# Designing an antibody against a PIN domain nuclease

The target is the PIN domain nuclease of a toxin-antitoxin system from Pseudomonadota.

Target sequence: MRLLLDTHCFLWLNGQPEKLGAVSLNACRNPENPLFLSLISLWEIQIKHQLGKLDLKVPWQQMLNVQQAQNDLRILPVSLTHIVQLGQLPMHHGDPFDRMLIAQAQFEGMALVTADAAMGPYDVEVIW

The site spans two helical stretches, target L80 to Q88 and A105 to E108, plus neighboring strands and loops. The binder is an antibody Fv, numbered sequentially along each chain.

Starting design: VH: EVQLVESGGGVVQPGRSLRLSCAASGFTFSNYYMHWVRQAPGKGPEWVAVIFGNVPILHSADSVKGRFTISRDNSFNTLYLQMNSLGPEDTAVYYCARPKVPPGKSGSPNNLEFWGQGTLVTVSS VL: QSVLTQPPSVSGAPGQRVTISCTGSSSNIGAGDYVHWYQQLPGRAPKLLIFDNKKRPSGVPDRFSGSKSGTSASLAITGLQTEDEAYYYCQSRDFELDVLVFGGGTKVTVL

Computed backbone of the complex, before any changes:
Amino acid sequence: MRLLLDTHCFLWLNGQPEKLGAVSLNACRNPENPLFLSLISLWEIQIKHQLGKLDLKVPWQQMLNVQQAQNDLRILPVSLTHIVQLGQLPMHHGDPFDRMLIAQAQFEGMALVTADAAMGPYDVEVIW
Amino acid sequence: EVQLVESGGGVVQPGRSLRLSCAASGFTFSNYYMHWVRQAPGKGPEWVAVIFGNVPILHSADSVKGRFTISRDNSFNTLYLQMNSLGPEDTAVYYCARPKVPPGKSGSPNNLEFWGQGTLVTVSS
Amino acid sequence: QSVLTQPPSVSGAPGQRVTISCTGSSSNIGAGDYVHWYQQLPGRAPKLLIFDNKKRPSGVPDRFSGSKSGTSASLAITGLQTEDEAYYYCQSRDFELDVLVFGGGTKVTVL
Repeated sequence: MRLLLDTHCFLWLNGQPEKLGAVSLNACRNPENPLFLSLISLWEIQIKHQLGKLDLKVPWQQMLNVQQAQNDLRILPVSLTHIVQLGQLPMHHGDPFDRMLIAQAQFEGMALVTADAAMGPYDVEVIW
Repeated sequence: EVQLVESGGGVVQPGRSLRLSCAASGFTFSNYYMHWVRQAPGKGPEWVAVIFGNVPILHSADSVKGRFTISRDNSFNTLYLQMNSLGPEDTAVYYCARPKVPPGKSGSPNNLEFWGQGTLVTVSS
Repeated sequence: QSVLTQPPSVSGAPGQRVTISCTGSSSNIGAGDYVHWYQQLPGRAPKLLIFDNKKRPSGVPDRFSGSKSGTSASLAITGLQTEDEAYYYCQSRDFELDVLVFGGGTKVTVL
């Protein structure tokens, strides 16, 4: 099963893995489940860090390198097809970063790793 | 029963245009990404274009960019391919194709489970 | 001109095992994308044989199996039968090109 991390789950995996819970953590560490992080999540992290709204104990580039080595984490780029899929997405909530992740997961056939109940109305598989 | 039936192929001279149609039945047409794929004689398939909804969502193969336009009419369950400035390299059987699943929980929509019988386009002088 | 590379042909006697390789790159198979396989009988459209690396659609015999590792994938046919004589194509999605990409095809000949 291909897994797409939400932004908080990526940060927790690096620093606070106990916050993922046993199901999510076991899924992320299973080599049968290719693990992905969207460029959208890295963009969100960069913005929040520059605004002083996210304190990073190490640079996010180092967090990425660690997860690539430990869990074979792969970066999911943003494509035209993801943007078109976003246009088909129902308006259940307004967070543009979450909506792009949902659209990417739908198009790619990935499961979202997220604790956010706001994902429930969407036609996307959620691991938690 | 899912059915896809292509039409509009034929023999044309270089530089001319041709419009292909694909009649779809047996499924909710508007829910699916639809594709055109072509196969030149003795070659493997070549993906041409994809559409979802009424907006073209893709890059075409470099060989068809700016010349071919995919479109659909969901009211008539019909997919189209407008082919302009045809050359001999465009000679192929043209297939319309549908993924196994729509985008969502059911898995990846990036395979092609259903294919029509194809329509032959021959570009010769 | 295929993005995915396949051998042009393989052959085997009835009852034998044959394998067909499919080699991609870091932008398609190596990026963690699925590999799909198609069988094409002469004069027919391609037919989906394996999807999502190893899953079989209804009606496909279990002697067909798929696998994937790194930038490559493989289709195996065990218990080779005369009706398996066909062309076989692999397919993936390329994240950089943002398109579906196919192999050039492998003819399986049953001796």

All structures and outcomes here are computed estimates, not measurements. Each round edits the incumbent, the best design so far.

## Round 1: heavy-chain S108->G + light-chain R93->I

What follows from removing a hydroxyl and a charge?

Prediction: Binding weakens sharply. Heavy-chain S108 only grazes the target, whereas light-chain R93 hydrogen-bonds to target T81 and forms a salt bridge with E108. Isoleucine can do neither, but no reliable pose emerges and the edits cannot be separated.

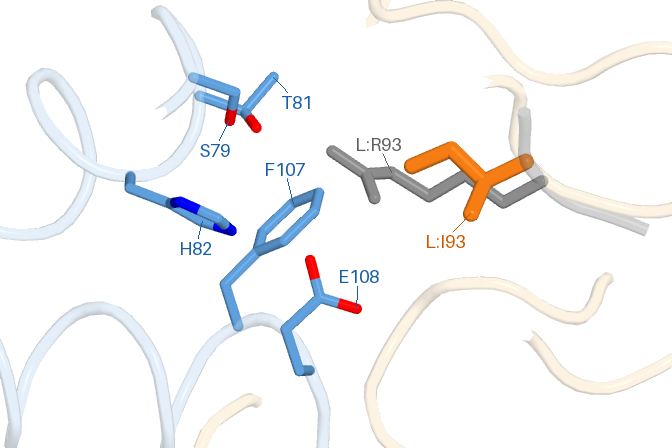
Light-chain R93->I near target T81 and E108, with the old side chain gray, the new orange and target residues blue. Dashes in these pictures mark polar contacts in a single prediction; the discussion ignores those that don't recur across predictions.

## Round 2: heavy-chain P103->A

Does CDR-H3 need this proline?

Prediction: Alanine ranks worse. Proline rests against target Q85 and Q106, while the smaller alanine just brushes Q85.

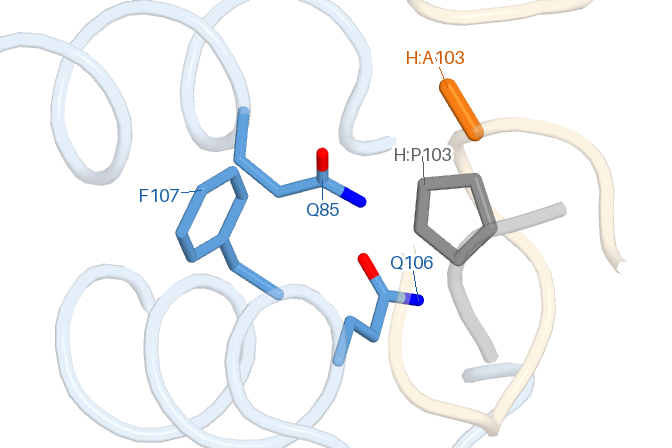
Heavy-chain P103->A near target Q85 and Q106.

## Round 3: heavy-chain I57->F + light-chain D33->E

Do larger, chemically similar residues fit?

Prediction: The pair is strongly disfavored. Originally, heavy-chain I57 touches target V84 and light-chain D33 pairs with target R2. The new pose is too uncertain to explain the loss.

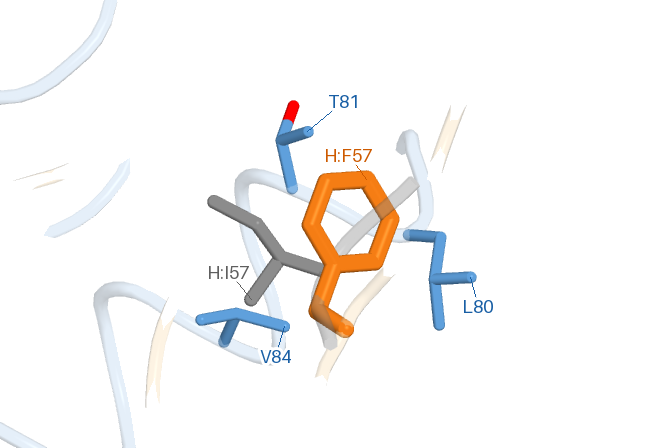
Heavy-chain I57->F near target T81 and V84.

## Round 4: heavy-chain Y33->I + G107->L

How do two aliphatic side chains fare?

Prediction: They weaken binding. Heavy-chain Y33 hydrogen-bonds to target Q85 and leans on F107; isoleucine loses the bond and hardly reaches F107. Leucine, like the glycine it replaces, merely skims target G109.

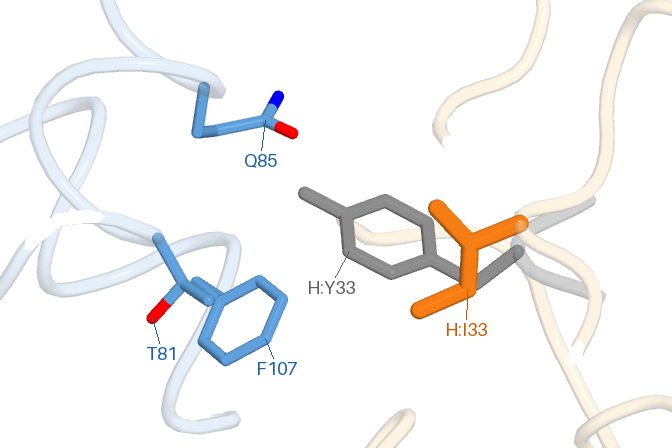
Heavy-chain Y33->I near target Q85 and F107.

## Round 5: heavy-chain I57->F + light-chain G32->W

What do two added aromatics do?

Prediction: The design ranks worse. Light-chain G32 lies near target R2, F36 and R74, where tryptophan might crowd. Without a dependable pose, the phenylalanine replacing the contact with target V84 is equally suspect.

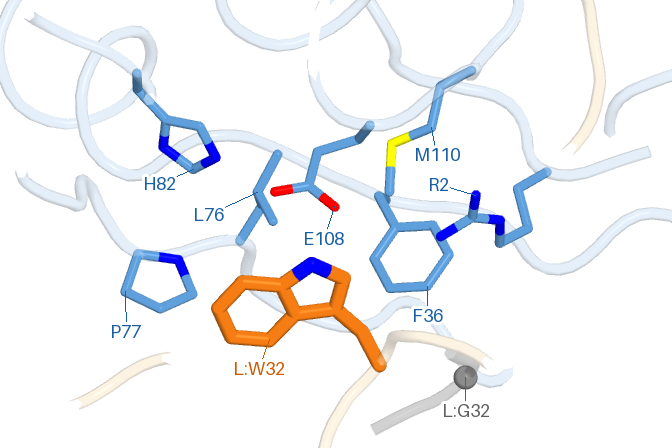
Light-chain G32->W near target R2 and F36.

## Round 6: heavy-chain G104->N + light-chain Y34->W

Can these two contact residues grow?

Prediction: The calculation disfavors the pair. Heavy-chain G104 shares a backbone hydrogen bond with target Q106, and light-chain Y34 lies against target R2. Their replacements cannot be placed reliably, leaving the cause open.

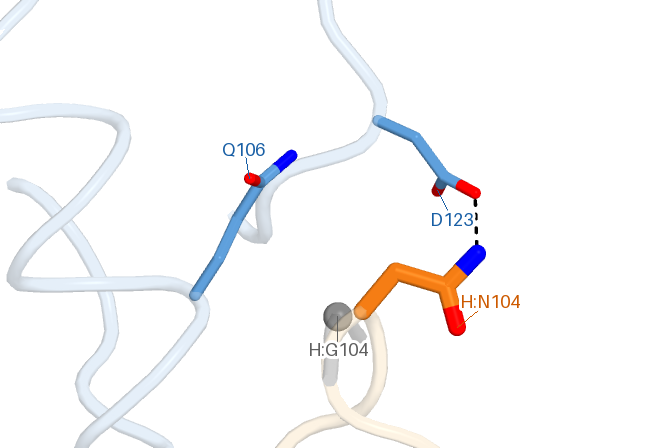
Heavy-chain G104->N near target Q106 and D123.

## Round 7: heavy-chain Y33->W + light-chain A31->M

What about more bulk in both CDR1 loops?

Prediction: Binding strengthens. Tryptophan keeps tyrosine's contacts with target Q85 and F107 and also covers T81 and V84. Where alanine scarcely reached, methionine meets target F36, and its backbone bonds to R74. Either may help by burying more surface. Both edits carry forward.

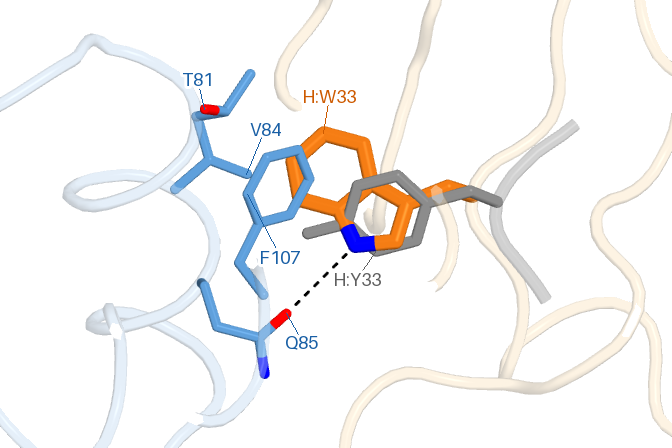
Heavy-chain Y33->W near target T81, V84, Q85 and F107.

## Round 8: heavy-chain P103->A + S106->W

What if one CDR-H3 residue shrinks and another grows?

Prediction: The ranking is essentially unchanged, and the incumbent stays. Serine has no lasting contact, while tryptophan lies along target G109, M110 and D123 to E125. Alanine gives up proline's packing against target Q85 and Q106, perhaps offsetting that gain.

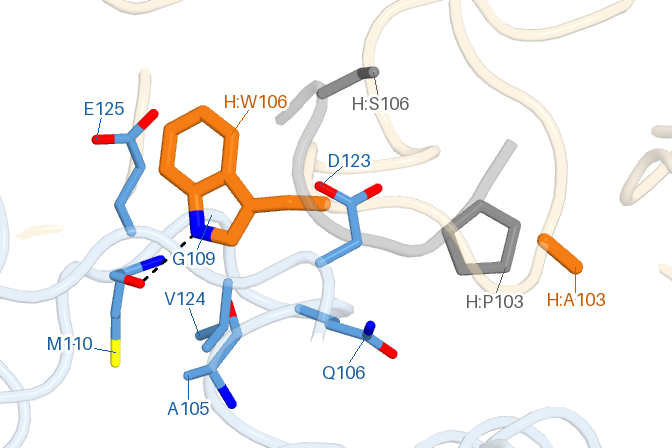
Heavy-chain S106->W + P103->A near target M110 and D123 to E125, with the old binder overlaid on the new pose.

## Round 9: heavy-chain S108->R

Is arginine useful near target E108?

Prediction: It greatly destabilizes the complex. Serine grazes target E108 and G109; arginine presses on G109 and forms no salt bridge. Heavy-chain W33 loses its bond to target Q85, and heavy-chain P103 its packing, suggesting that the bulk shifts the interface.

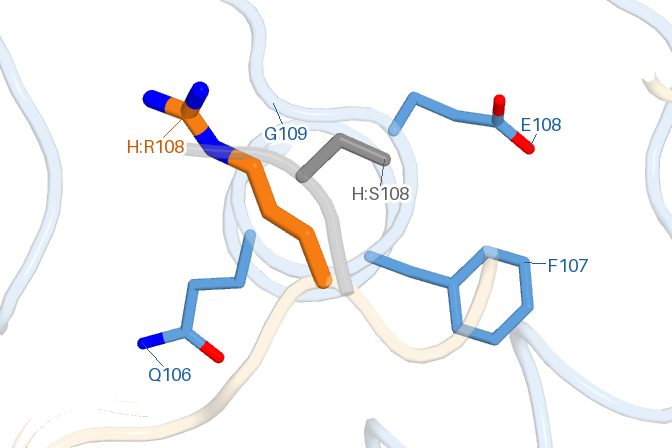
Heavy-chain S108->R near target E108 and G109.

## Round 10: heavy-chain S106->W + P109->K

How does this tryptophan fare alongside lysine?

Prediction: The pair stabilizes the complex. Tryptophan again fills serine's unused space, hydrogen-bonding to the backbone of target A105 and M110. Lysine keeps proline's packing on target F107 and adds bonds to the Q106 and F107 backbone, plausibly helped by the backbone NH that proline lacks. Neither edit is tested alone; both join the incumbent.

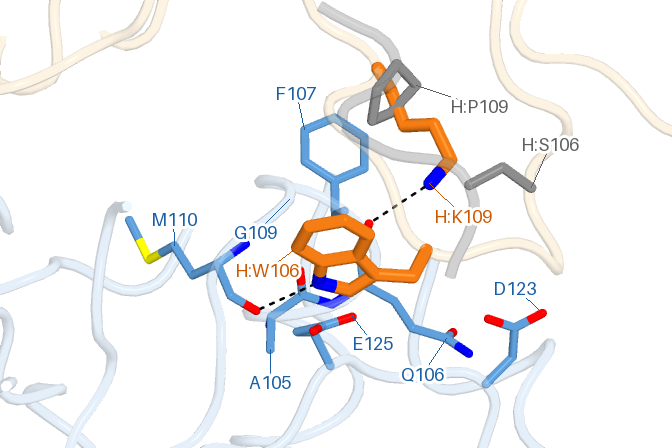
Heavy-chain S106->W + P109->K near target Q106, F107 and M110, with the old binder overlaid on the new pose.

## Round 11: heavy-chain F52->S + K109->F

What happens when one ring goes and another arrives?

Prediction: The design binds far worse. Serine is probably too small to cover target V84 and Q88 as heavy-chain F52 does, and phenylalanine lacks lysine's hydrogen-bonding side chain. No trustworthy pose shows which matters.

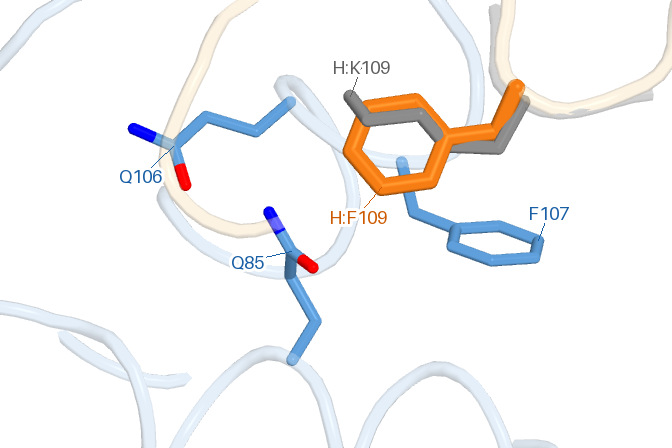
Heavy-chain K109->F near target Q106 and F107.

## Round 12: heavy-chain W33->Q

Can an amide replace the indole?

Prediction: Glutamine weakens binding. Tryptophan spans target T81, V84 and F107, whereas glutamine only brushes F107. Together with round 4, this suggests that the patch suits a broad ring.

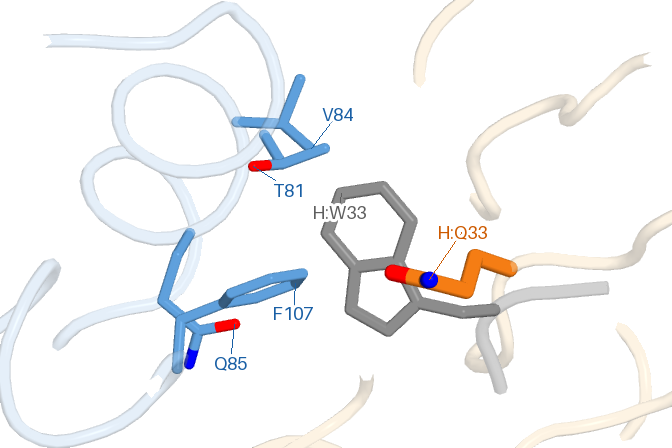
Heavy-chain W33->Q near target T81, V84 and F107.

## Round 13: heavy-chain F52->M + light-chain D33->K

What do a flexible hydrophobe and a charge reversal bring?

Prediction: They rank worse. Methionine preserves the contacts with target V84 and Q88. Lysine forfeits aspartate's salt bridge to target R2 and finds no steady partner, making it the likelier, though unproven, cause.

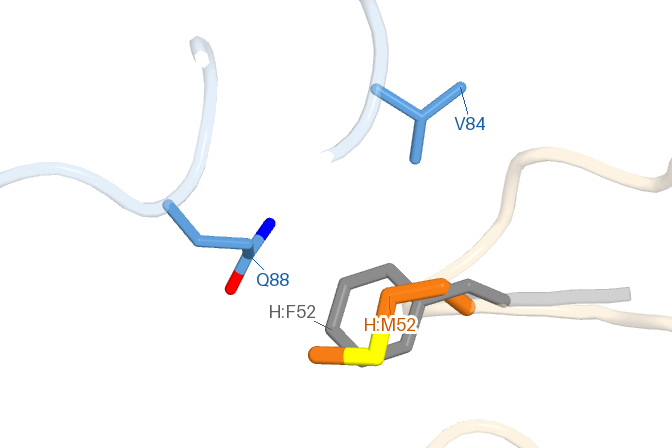
Heavy-chain F52->M near target V84 and Q88.

## Round 14: light-chain D33->W + Y34->V

Can packing replace polar contacts in CDR-L1?

Prediction: The exchange is disfavored. Tryptophan reaches target L76 and E108 but drops the salt bridge to R2. Valine still touches target R2 but lacks tyrosine's bond to the G109 backbone.

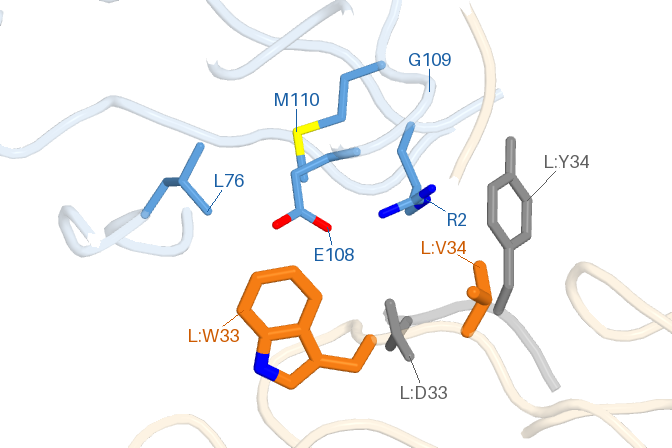
Light-chain D33->W + Y34->V near target R2, L76, E108 and G109.

## Round 15: heavy-chain G104->H + S108->R

Does the current CDR-H3 accept these larger residues?

Prediction: Binding is much weaker. Histidine, like glycine, only skims target Q106 and D123. Arginine, replacing a lightly touching serine, approaches the like-charged target R2, and light-chain G32 and Y34 lose hydrogen bonds. Crowding would fit both this round and round 9.

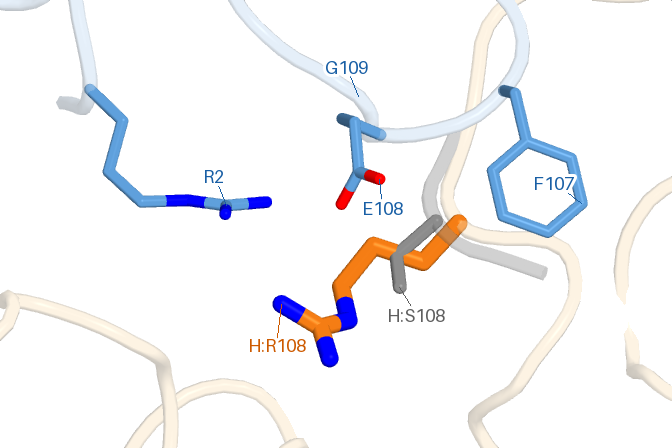
Heavy-chain S108->R near target R2 and E108.

## Round 16: heavy-chain P103->A

How does alanine fare in the present loop?

Prediction: It binds better and becomes the incumbent. Proline now offers only a backbone bond to target Q85, which alanine keeps, while heavy-chain W33 regains its Q85 contacts. Unlike in round 2, there is no proline packing to lose, which may explain the reversal.

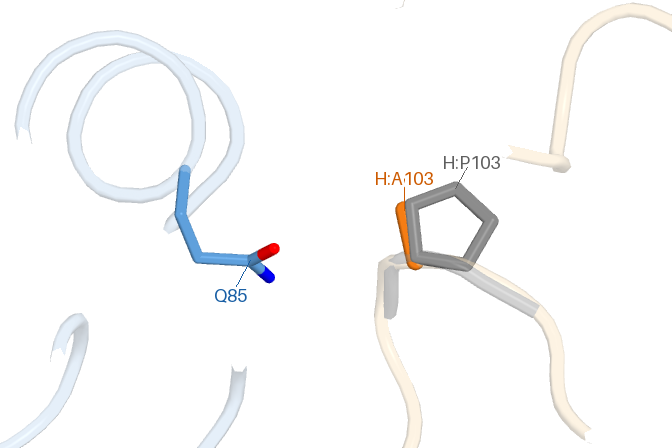
Heavy-chain P103->A near target Q85.

## Round 17: light-chain D98->E

Does a longer acid in CDR-L3 matter?

Prediction: The ranking barely moves, and the incumbent stays. Aspartate only grazes target S79, and glutamate makes no lasting contact.

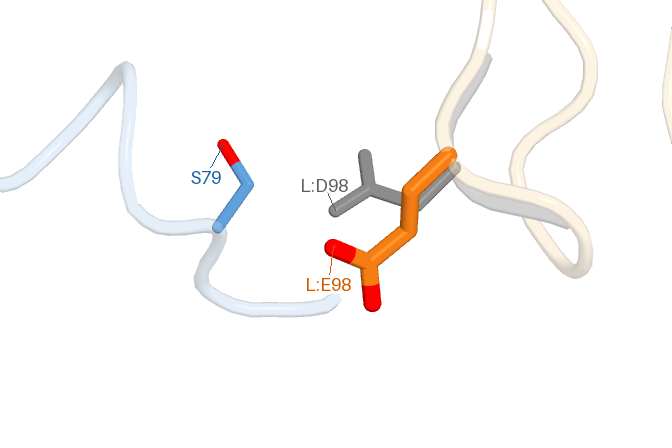
Light-chain D98->E near target S79.

## The resulting design

The best design comes from round 16, with heavy-chain Y33->W + P103->A + S106->W + P109->K and light-chain A31->M. It is predicted to bind far better than the start, with a confidently modelled interface.

Final design: VH: EVQLVESGGGVVQPGRSLRLSCAASGFTFSNYWMHWVRQAPGKGPEWVAVIFGNVPILHSADSVKGRFTISRDNSFNTLYLQMNSLGPEDTAVYYCARPKVPAGKWGSKNNLEFWGQGTLVTVSS VL: QSVLTQPPSVSGAPGQRVTISCTGSSSNIGMGDYVHWYQQLPGRAPKLLIFDNKKRPSGVPDRFSGSKSGTSASLAITGLQTEDEAYYYCQSRDFELDVLVFGGGTKVTVL

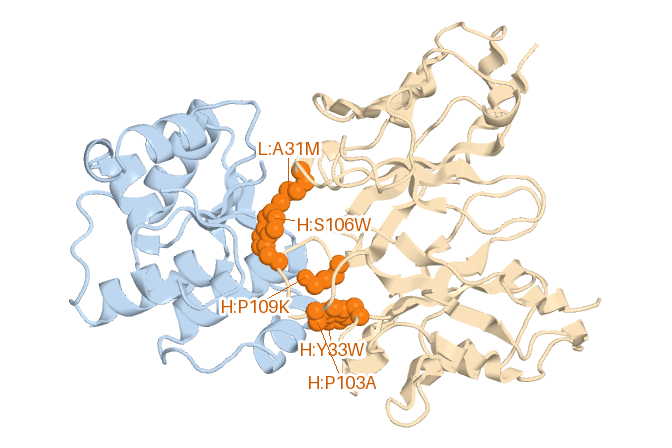
The whole complex, with the target pale blue, the binder pale orange and side chains differing from the start as orange spheres.

## What this target wants

The predictions favor a broad aromatic at heavy-chain 33, covering target T81, V84, Q85 and F107, with a sizeable hydrophobe at heavy-chain 52 beside it. In CDR-H3, they favor heavy-chain W106 along target M110 and V124, paired with heavy-chain K109 bonding to the target backbone. Alanine at heavy-chain 103 is favored only with that pair present.

The favored light chain has M31 against target F36, Y34 bonding to target G109, and complementary charges: light-chain D33 for target R2 and light-chain R93 for target E108. This support comes only from paired edits.

The predictions argue against arginine at heavy-chain 108 and a smaller, nonaromatic residue at heavy-chain 33. More tentatively, avoid breaking either salt bridge, enlarging heavy-chain G104 or placing phenylalanine at heavy-chain 57.